# Fitting a nanobody to a tail terminator

This site on the tail terminator from Victivallales poses a mixed chemical problem: aromatic and aliphatic side chains lie among charged ones, across helices, strands and loops. A binder must cover the oily parts without stranding the polar groups. All structures and outcomes here are computed predictions, and none comes from an experiment.

Target sequence: MSAVAIERVLTQWTAEVLGRTVDTDICRGGIPAGKKNFVSVMLGGEIPDSRIGPRTWNLQILGRFVSRDDALEMLDRLAGAVPFYDLETGGVRIVSLVPRGGGEPYPAGGNGALGWNASANFEVSALLTNPDR

Starting nanobody: DVQLVESGGGVVQPGGSLRLSCVASGYSLSSFIVGWYRQAPGKEREKVAHILPSGMRGYADSAKGRFTISRDESKNTVYLQMNSLRPEDTAAYYCRAEDMRRGLDYWGQGTLVTVSS

Computed backbone of the complex, before any changes:
């Protein structure tokens, strides 16, 4: 069972929804120090469930931008892309993405001198669909 | 300049099937996010399904398990196969093609789907 595989699928999905390129202006695991106009996709801790079936994680999509308008655009695009479910690729099936907070851009460095941040947070249900590989 | 033309709508009984087509001219749809949207009378337009440039597909909860989006690149066409149709699927259905890198956003004219007994 690989949270990394789920995170990679969701990073590629996010990149296509936002028109971004993995390892150029979107990546897994955090925004590099000093970067703006950059998005990160982070799969957080699994939410424990004793039943067999899809497992659940917390997901954060975080962006940092020069302008507040660009941060709003990211949030708008992500809101319009959900609730889309049942994505299957790379041996992973994303059963659901459910919004769980975030929303409004907030300034970095006081009045936005270090940019504008925005976060979209989700509960993700997923399972592996490639039992042999 | 891209033009999108939808077809395949009509009147069907509950439980029936329809296949919608969205044919594009101008640009290849392979670089676009292509979605099917619908608008019932008096309601806001809602996304039903999309297909991403990589071929990843997503569906609204109301469509999951009943609808399938697909793309035929040789015909520059995106399809929505709609099975097990219900009266609440009655709407005008629209194709939308977006290229996020270029800021392009095109809509088709729509095709009507009516599901009634």
């Amino acid at each position: 069972m690989s949270a990394v595989a789920i995170e990679r699928v969701l990073t590629q999905w996010t990149a296509e929804v936002l028109g971004r390129t993995v390892d150029t202006d979107i990546c897994r695991g955090g925004i590099p120090a000093g970067k703006k106009n950059f998005v990160s996709v982070m799969l957080g801790g699994e939410i424990p469930d004793s039943r067999i079936g899809p497992r659940t994680w917390n997901l954060q999509i975080l962006g940092r931008f020069v302008s507040r308008d660009d941060a709003l655009e990211m949030l708008d695009r992500l809101a319009g892309a959900v609730p889309f479910y049942d994505l299957e690729t790379g041996g992973v099936r994303i059963v659901s993405l459910v919004p769980r907070g975030g929303g409004e851009p907030y300034p970095a460095g006081g009045n936005g001198a270090l940019g504008w941040n925005a976060s979209a947070n989700f509960e993700v249900s997923a399972l592996l669909t490639n039992p042999d590989r | 300049d891209v033009q999108l033309v939808e077809s395949g709508g009509g009147v069907v009984q509950p439980g029936g099937s329809l296949r919608l087509s969205c044919v594009a001219s101008g640009y290849s749809l392979s670089s676009f996010i292509v979605g099917w949207y619908r608008q019932a009378p008096g309601k806001e337009r809602e996304k039903v399904a999309h297909i991403l440039p990589s071929g990843m597909r997503g569906y609204a909860d109301s469509a999951k398990g009943r609808f399938t989006i697909s793309r035929d690149e040789s015909k520059n066409t995106v399809y929505l196969q709609m099975n097990s149709l219900r009266p609440e699927d009655t709407a005008a259905y629209y194709c939308r093609a977006e290229d996020m890198r270029r800021g392009l956003d095109y809509w088709g004219q729509g095709t009507l789907v009516t599901v009634s007994s």

Residues are numbered sequentially along each chain, not by an antibody scheme. Every mutation is in the binder, and each variant is compared with its parent, the best design so far.

## CDR2 and CDR3 across the site

Problem: How does P53V+E98Y, which alters both CDR2 and CDR3, fare?

Solution: It comes out far behind in the prediction. In the parent, P53 rests against target E16 and E98 forms a salt bridge with target R77. The variant cannot be placed reliably on the target. Losing the proline ring, the charge or both could be responsible.

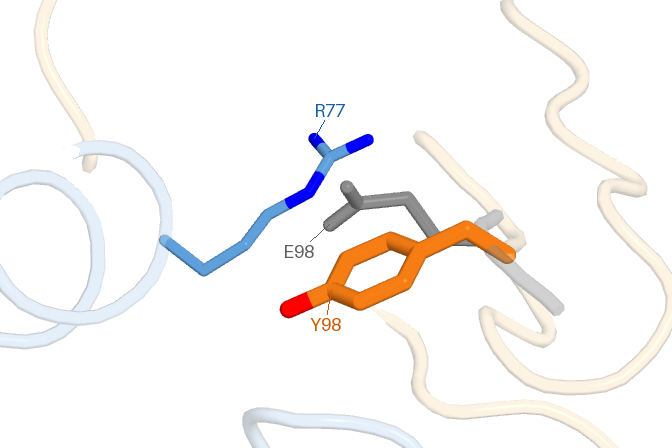
E98Y is shown beside target R77, with the old side chain gray, the new one orange and the target blue. Each close-up shows one of several predicted models, with close polar atoms joined by dashes; the description keeps to bonds found in a majority of the models.

Problem: What follows from L52A in CDR2?

Solution: The variant falls far behind. Binder L52 lies against E16 on a target helix, and with alanine no dependable binding position emerges. A methyl group is probably too small to maintain that packing.

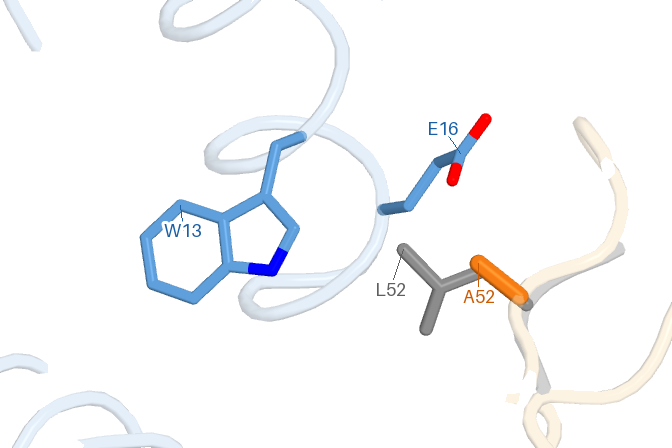
L52A is shown with target W13 and E16.

Problem: What happens when G58V+G103D replaces a glycine in each of these loops?

Solution: This variant comes out far ahead in the prediction and becomes the parent. Where G58 only grazes target F84 and Y85, V58 packs against target F84 and L87, plausibly covering a hydrophobic patch on the strand. D103 brushes target R77, whereas G103 has no stable contact.

Other binder residues adjust. Y59 gains packing with target D86, while M100 trades target G19 for V17 and adds a backbone hydrogen bond to target R77. Binder E98 loses its salt bridge. Valine offers the more obvious explanation, but neither mutation is tested alone.

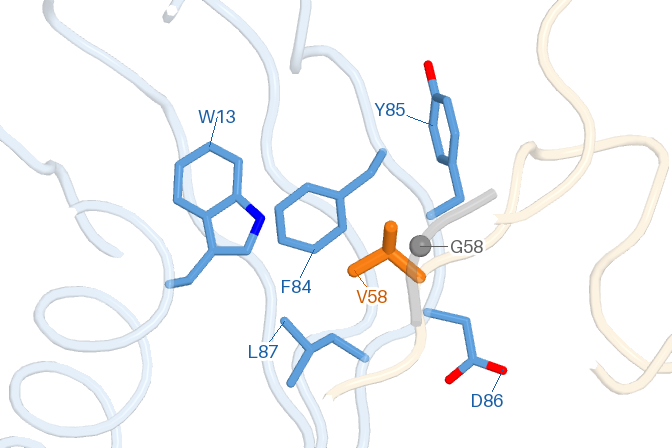
G58V is shown among target W13, F84, Y85, D86 and L87.

## CDR2 along the helix and strand

Problem: How does R57T, next to the new valine, compare?

Solution: The prediction puts it far behind. R57 only skims target D86, L87 and E88, yet the threonine variant finds no convincing fit. Arginine may offer useful positive charge near this acidic stretch or support the loop's shape.

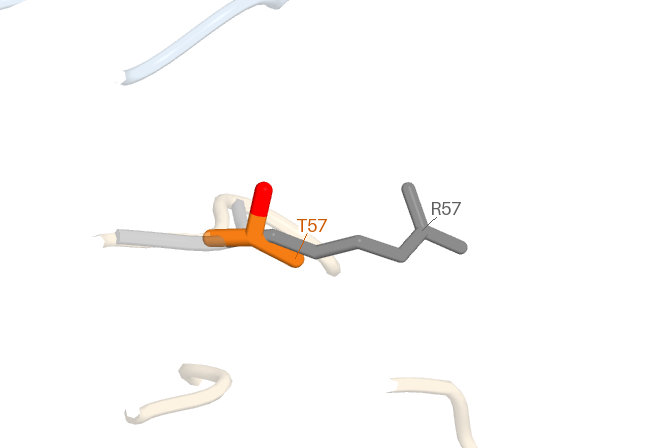
R57T is laid onto the parent's pose, with no target residue near enough to draw.

Problem: What does Y59H, an exchange of rings in CDR2, do?

Solution: It lands far behind the parent. Y59 makes backbone hydrogen bonds with the main chain of target Y85 and D86, and also packs against D86. With histidine, the binder's placement is uncertain. Since histidine has the same backbone groups, these contacts do not readily explain the loss.

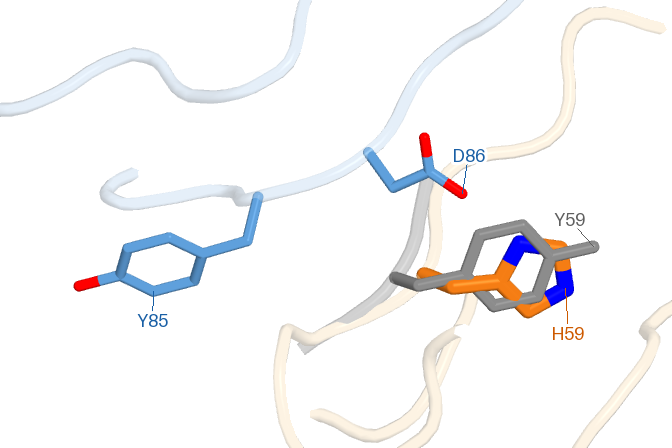
Y59H is shown beside target Y85 and D86.

Problem: Where does P53R in CDR2 leave the design?

Solution: It ends up far behind in the prediction. Arginine could in principle pair with target E16, which P53 touches, but no trustworthy complex results. Proline's restraint on the backbone may matter more than a complementary charge.

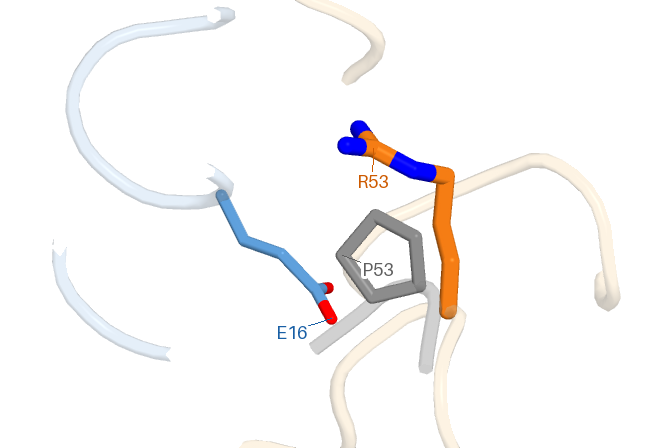
P53R is shown with target E16.

Problem: What is the effect of S54Y, one position along?

Solution: This variant also trails by a wide margin. S54 hydrogen-bonds to target E16 through both backbone and side chain, while the tyrosine variant has no settled position. Tyrosine's hydroxyl probably sits too far out to reproduce that compact grip.

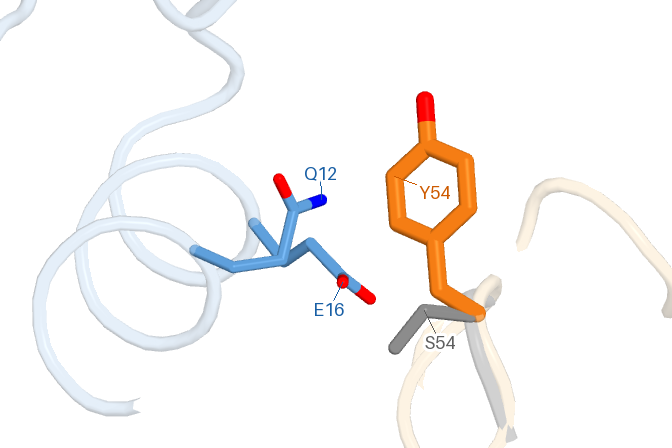
S54Y is overlaid on the parent's pose near target Q12 and E16.

Problem: How does the CDR2 combination L52Y+R57T perform?

Solution: It comes out far behind. In the parent, L52 packs against target W13 and E16, and R57 lightly meets the target strand. The variant yields no reliable contacts. R57T alone already causes a large setback, so this says little about the tyrosine.

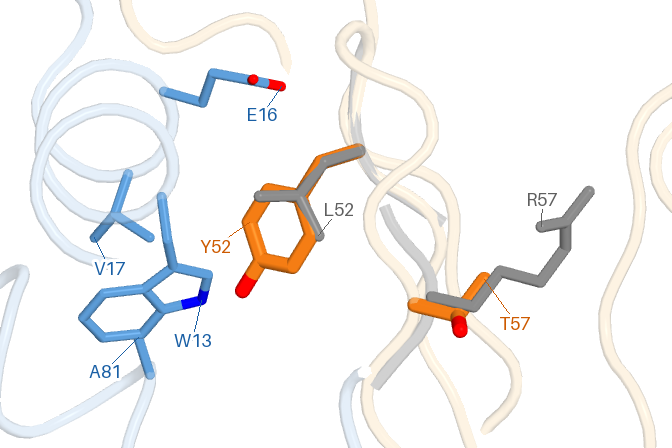
L52Y+R57T is laid onto the parent's pose with target W13, E16, V17 and A81.

Problem: What about P53S, which puts a small polar residue in CDR2?

Solution: Serine leaves the design far behind in the prediction. Proline's contact with target E16 gives way to an uncertain arrangement. Because both small and large replacements fare poorly, loss of the ring is a likelier cause than crowding.

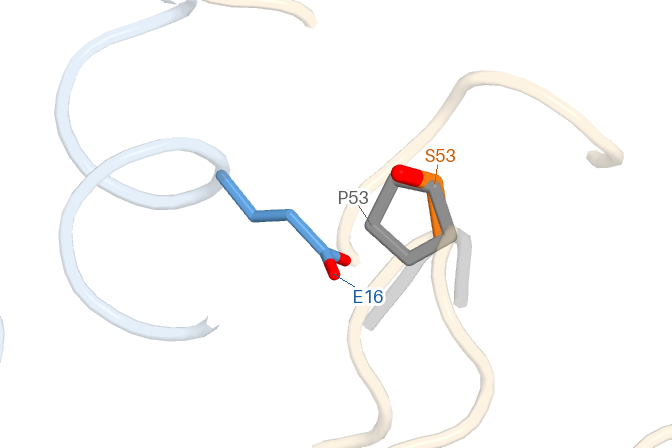
P53S is superimposed on the parent's pose beside target E16.

## CDR3 and the middle of CDR2

Problem: What results when E98Q removes a negative charge from CDR3?

Solution: The variant comes out ahead in the prediction, and E98Q is carried forward. Neither E98 in this parent nor Q98 holds a steady contact with the target, so direct contacts do not explain the gain. With its original salt bridge already gone, the charge may have become a liability.

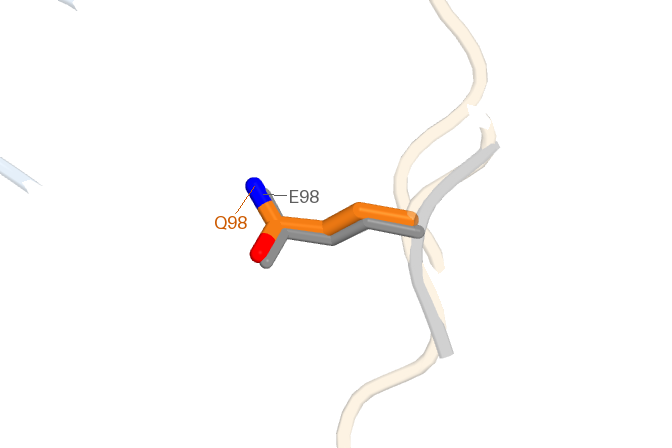
E98Q is shown with no target residue close enough to draw.

Problem: How does the new parent respond to R57P in CDR2?

Solution: The variant drops far behind. Arginine's light contact with target D86, L87 and E88 is replaced by no clear binding mode. Like threonine, proline removes the positive charge, and it may also distort the backbone.

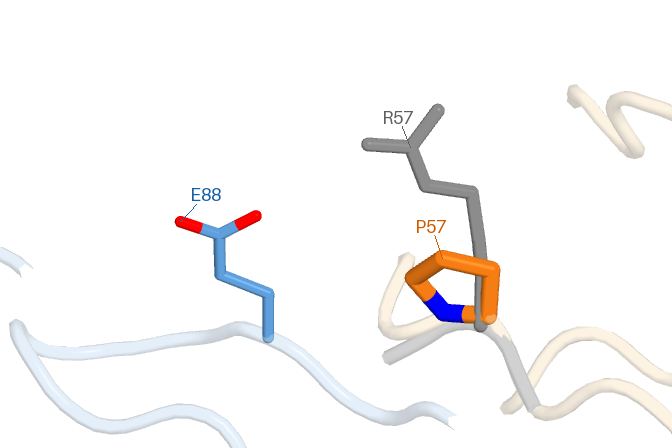
R57P is laid onto the parent's pose near target E88.

Problem: What comes of P53T+M100L, spanning CDR2 and CDR3?

Solution: The pair finishes far behind in the prediction. In the parent, P53 meets target E16, while M100 packs against target V17 and R77 and bonds to R77 through its backbone. The variant cannot be positioned with confidence. Losing proline may be enough to explain this, leaving leucine's effect unknown.

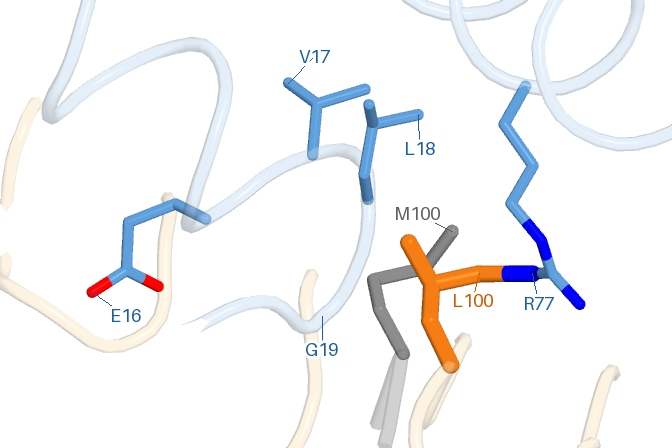
M100L is shown with target E16, V17, L18, G19 and R77.

Problem: How does L52Y fare without a second mutation?

Solution: It comes out ahead and becomes the parent. Y52 keeps leucine's packing against target W13 and E16, reaches target V17 and adds a hydrogen bond to W13. A broad ring with a polar tip seems to suit this partly oily helix face. The result also points to R57T as the cause of the earlier pair's setback.

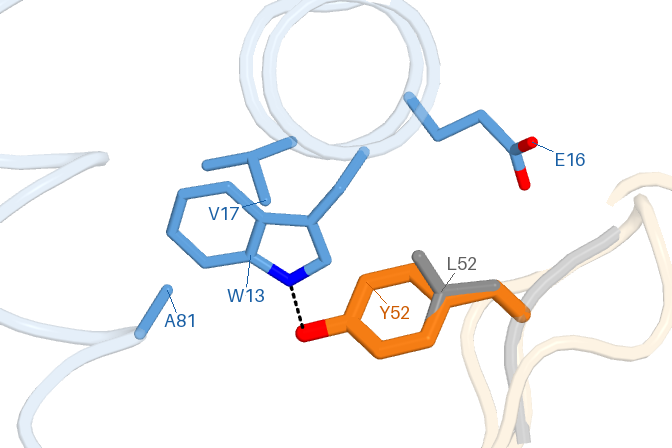
L52Y is shown among target W13, E16, V17 and A81.

Problem: What happens when M56W+M100L replaces a methionine in each loop?

Solution: The prediction places it far behind. Binder M56 nestles against target Q12, W13 and L87, spanning helix and strand, and M100 lies against target V17 and R77. No dependable fit emerges for the variant. Tryptophan may be too bulky, or branched leucine less adaptable, but neither is isolated.

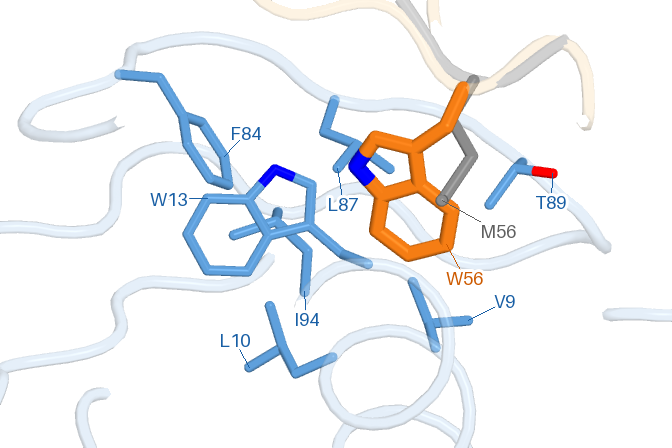
M56W is overlaid on the parent's pose amid target residues including V9, W13, F84 and L87.

## The target's strand edge

Problem: How does Y59R+R102L, in CDR2 and CDR3, compare?

Solution: It comes out about level, so the parent stays. R59 retains tyrosine's backbone hydrogen bond with target Y85 and its packing against target D86, and adds a salt bridge to D86. Binder position 102 has no lasting target contact before or after.

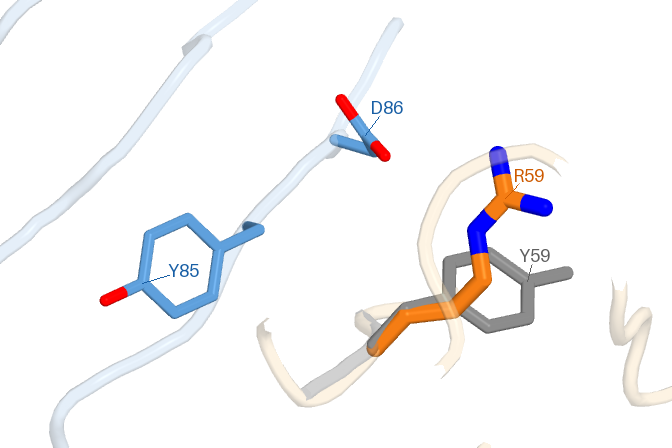
Y59R from the paired variant is shown with target Y85 and D86.

Problem: What does Y59R do alone?

Solution: Again the prediction is roughly a tie, and the mutation is not kept. The same contacts appear, so R102L is unlikely to be hiding a gain. The salt bridge to target D86 may only repay the cost of drawing charged groups away from water.

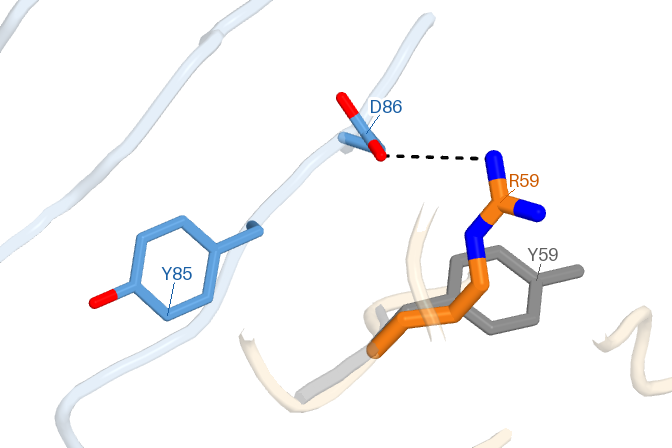
Y59R alone is shown beside target Y85 and D86.

Problem: And how does Y59W, with its larger ring system, fare?

Solution: It runs about even with the parent, which is retained. W59 preserves the backbone bond with target Y85 and the packing against target D86, and its extra surface finds no new partner.

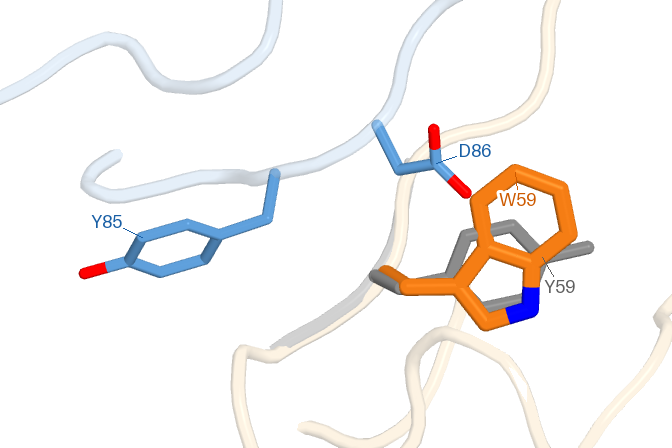
Y59W is shown next to target Y85 and D86.

## The whole interface

The best design carries L52Y+G58V+E98Q+G103D. It comes out far ahead of the start in the prediction, with a confidently modelled interface.

Final sequence: DVQLVESGGGVVQPGGSLRLSCVASGYSLSSFIVGWYRQAPGKEREKVAHIYPSGMRVYADSAKGRFTISRDESKNTVYLQMNSLRPEDTAAYYCRAQDMRRDLDYWGQGTLVTVSS

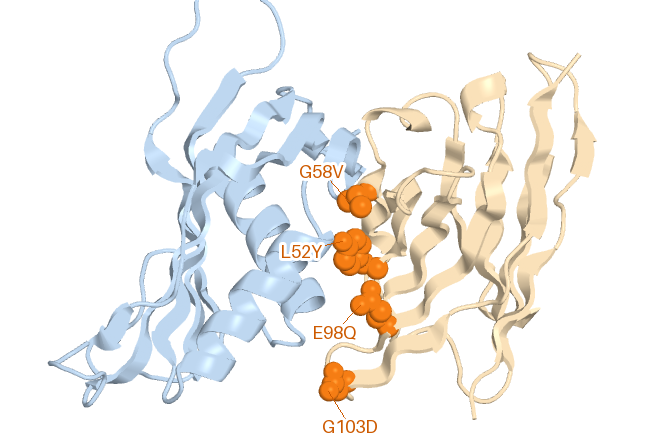
The final complex shows the target in pale blue and the binder in pale orange, with the mutated side chains as orange spheres.

The predictions favor a binder whose CDR2 spans the target's helix and strand. Tyrosine at binder position 52 covers target W13, E16 and V17, a small serine at 54 hydrogen-bonds to target E16, and hydrophobic M56 and V58 meet target L87. Binder position 59 pairs through its backbone with target Y85 and accepts tyrosine, arginine or tryptophan, though not histidine.

Around this core, binder M100 lies against target V17 and R77, and binder R101 hydrogen-bonds to target R20 and T21. From the framework, K47 bonds to the backbone of target G80 and V82, and D61 rests on target Y85. With V58 and D103 present, neutral glutamine is preferred to glutamate at binder position 98.

The predictions disfavor alanine at binder position 52, a bulky ring at 54, and the tested replacements of P53 and R57, which appear to matter more than their modest contacts suggest.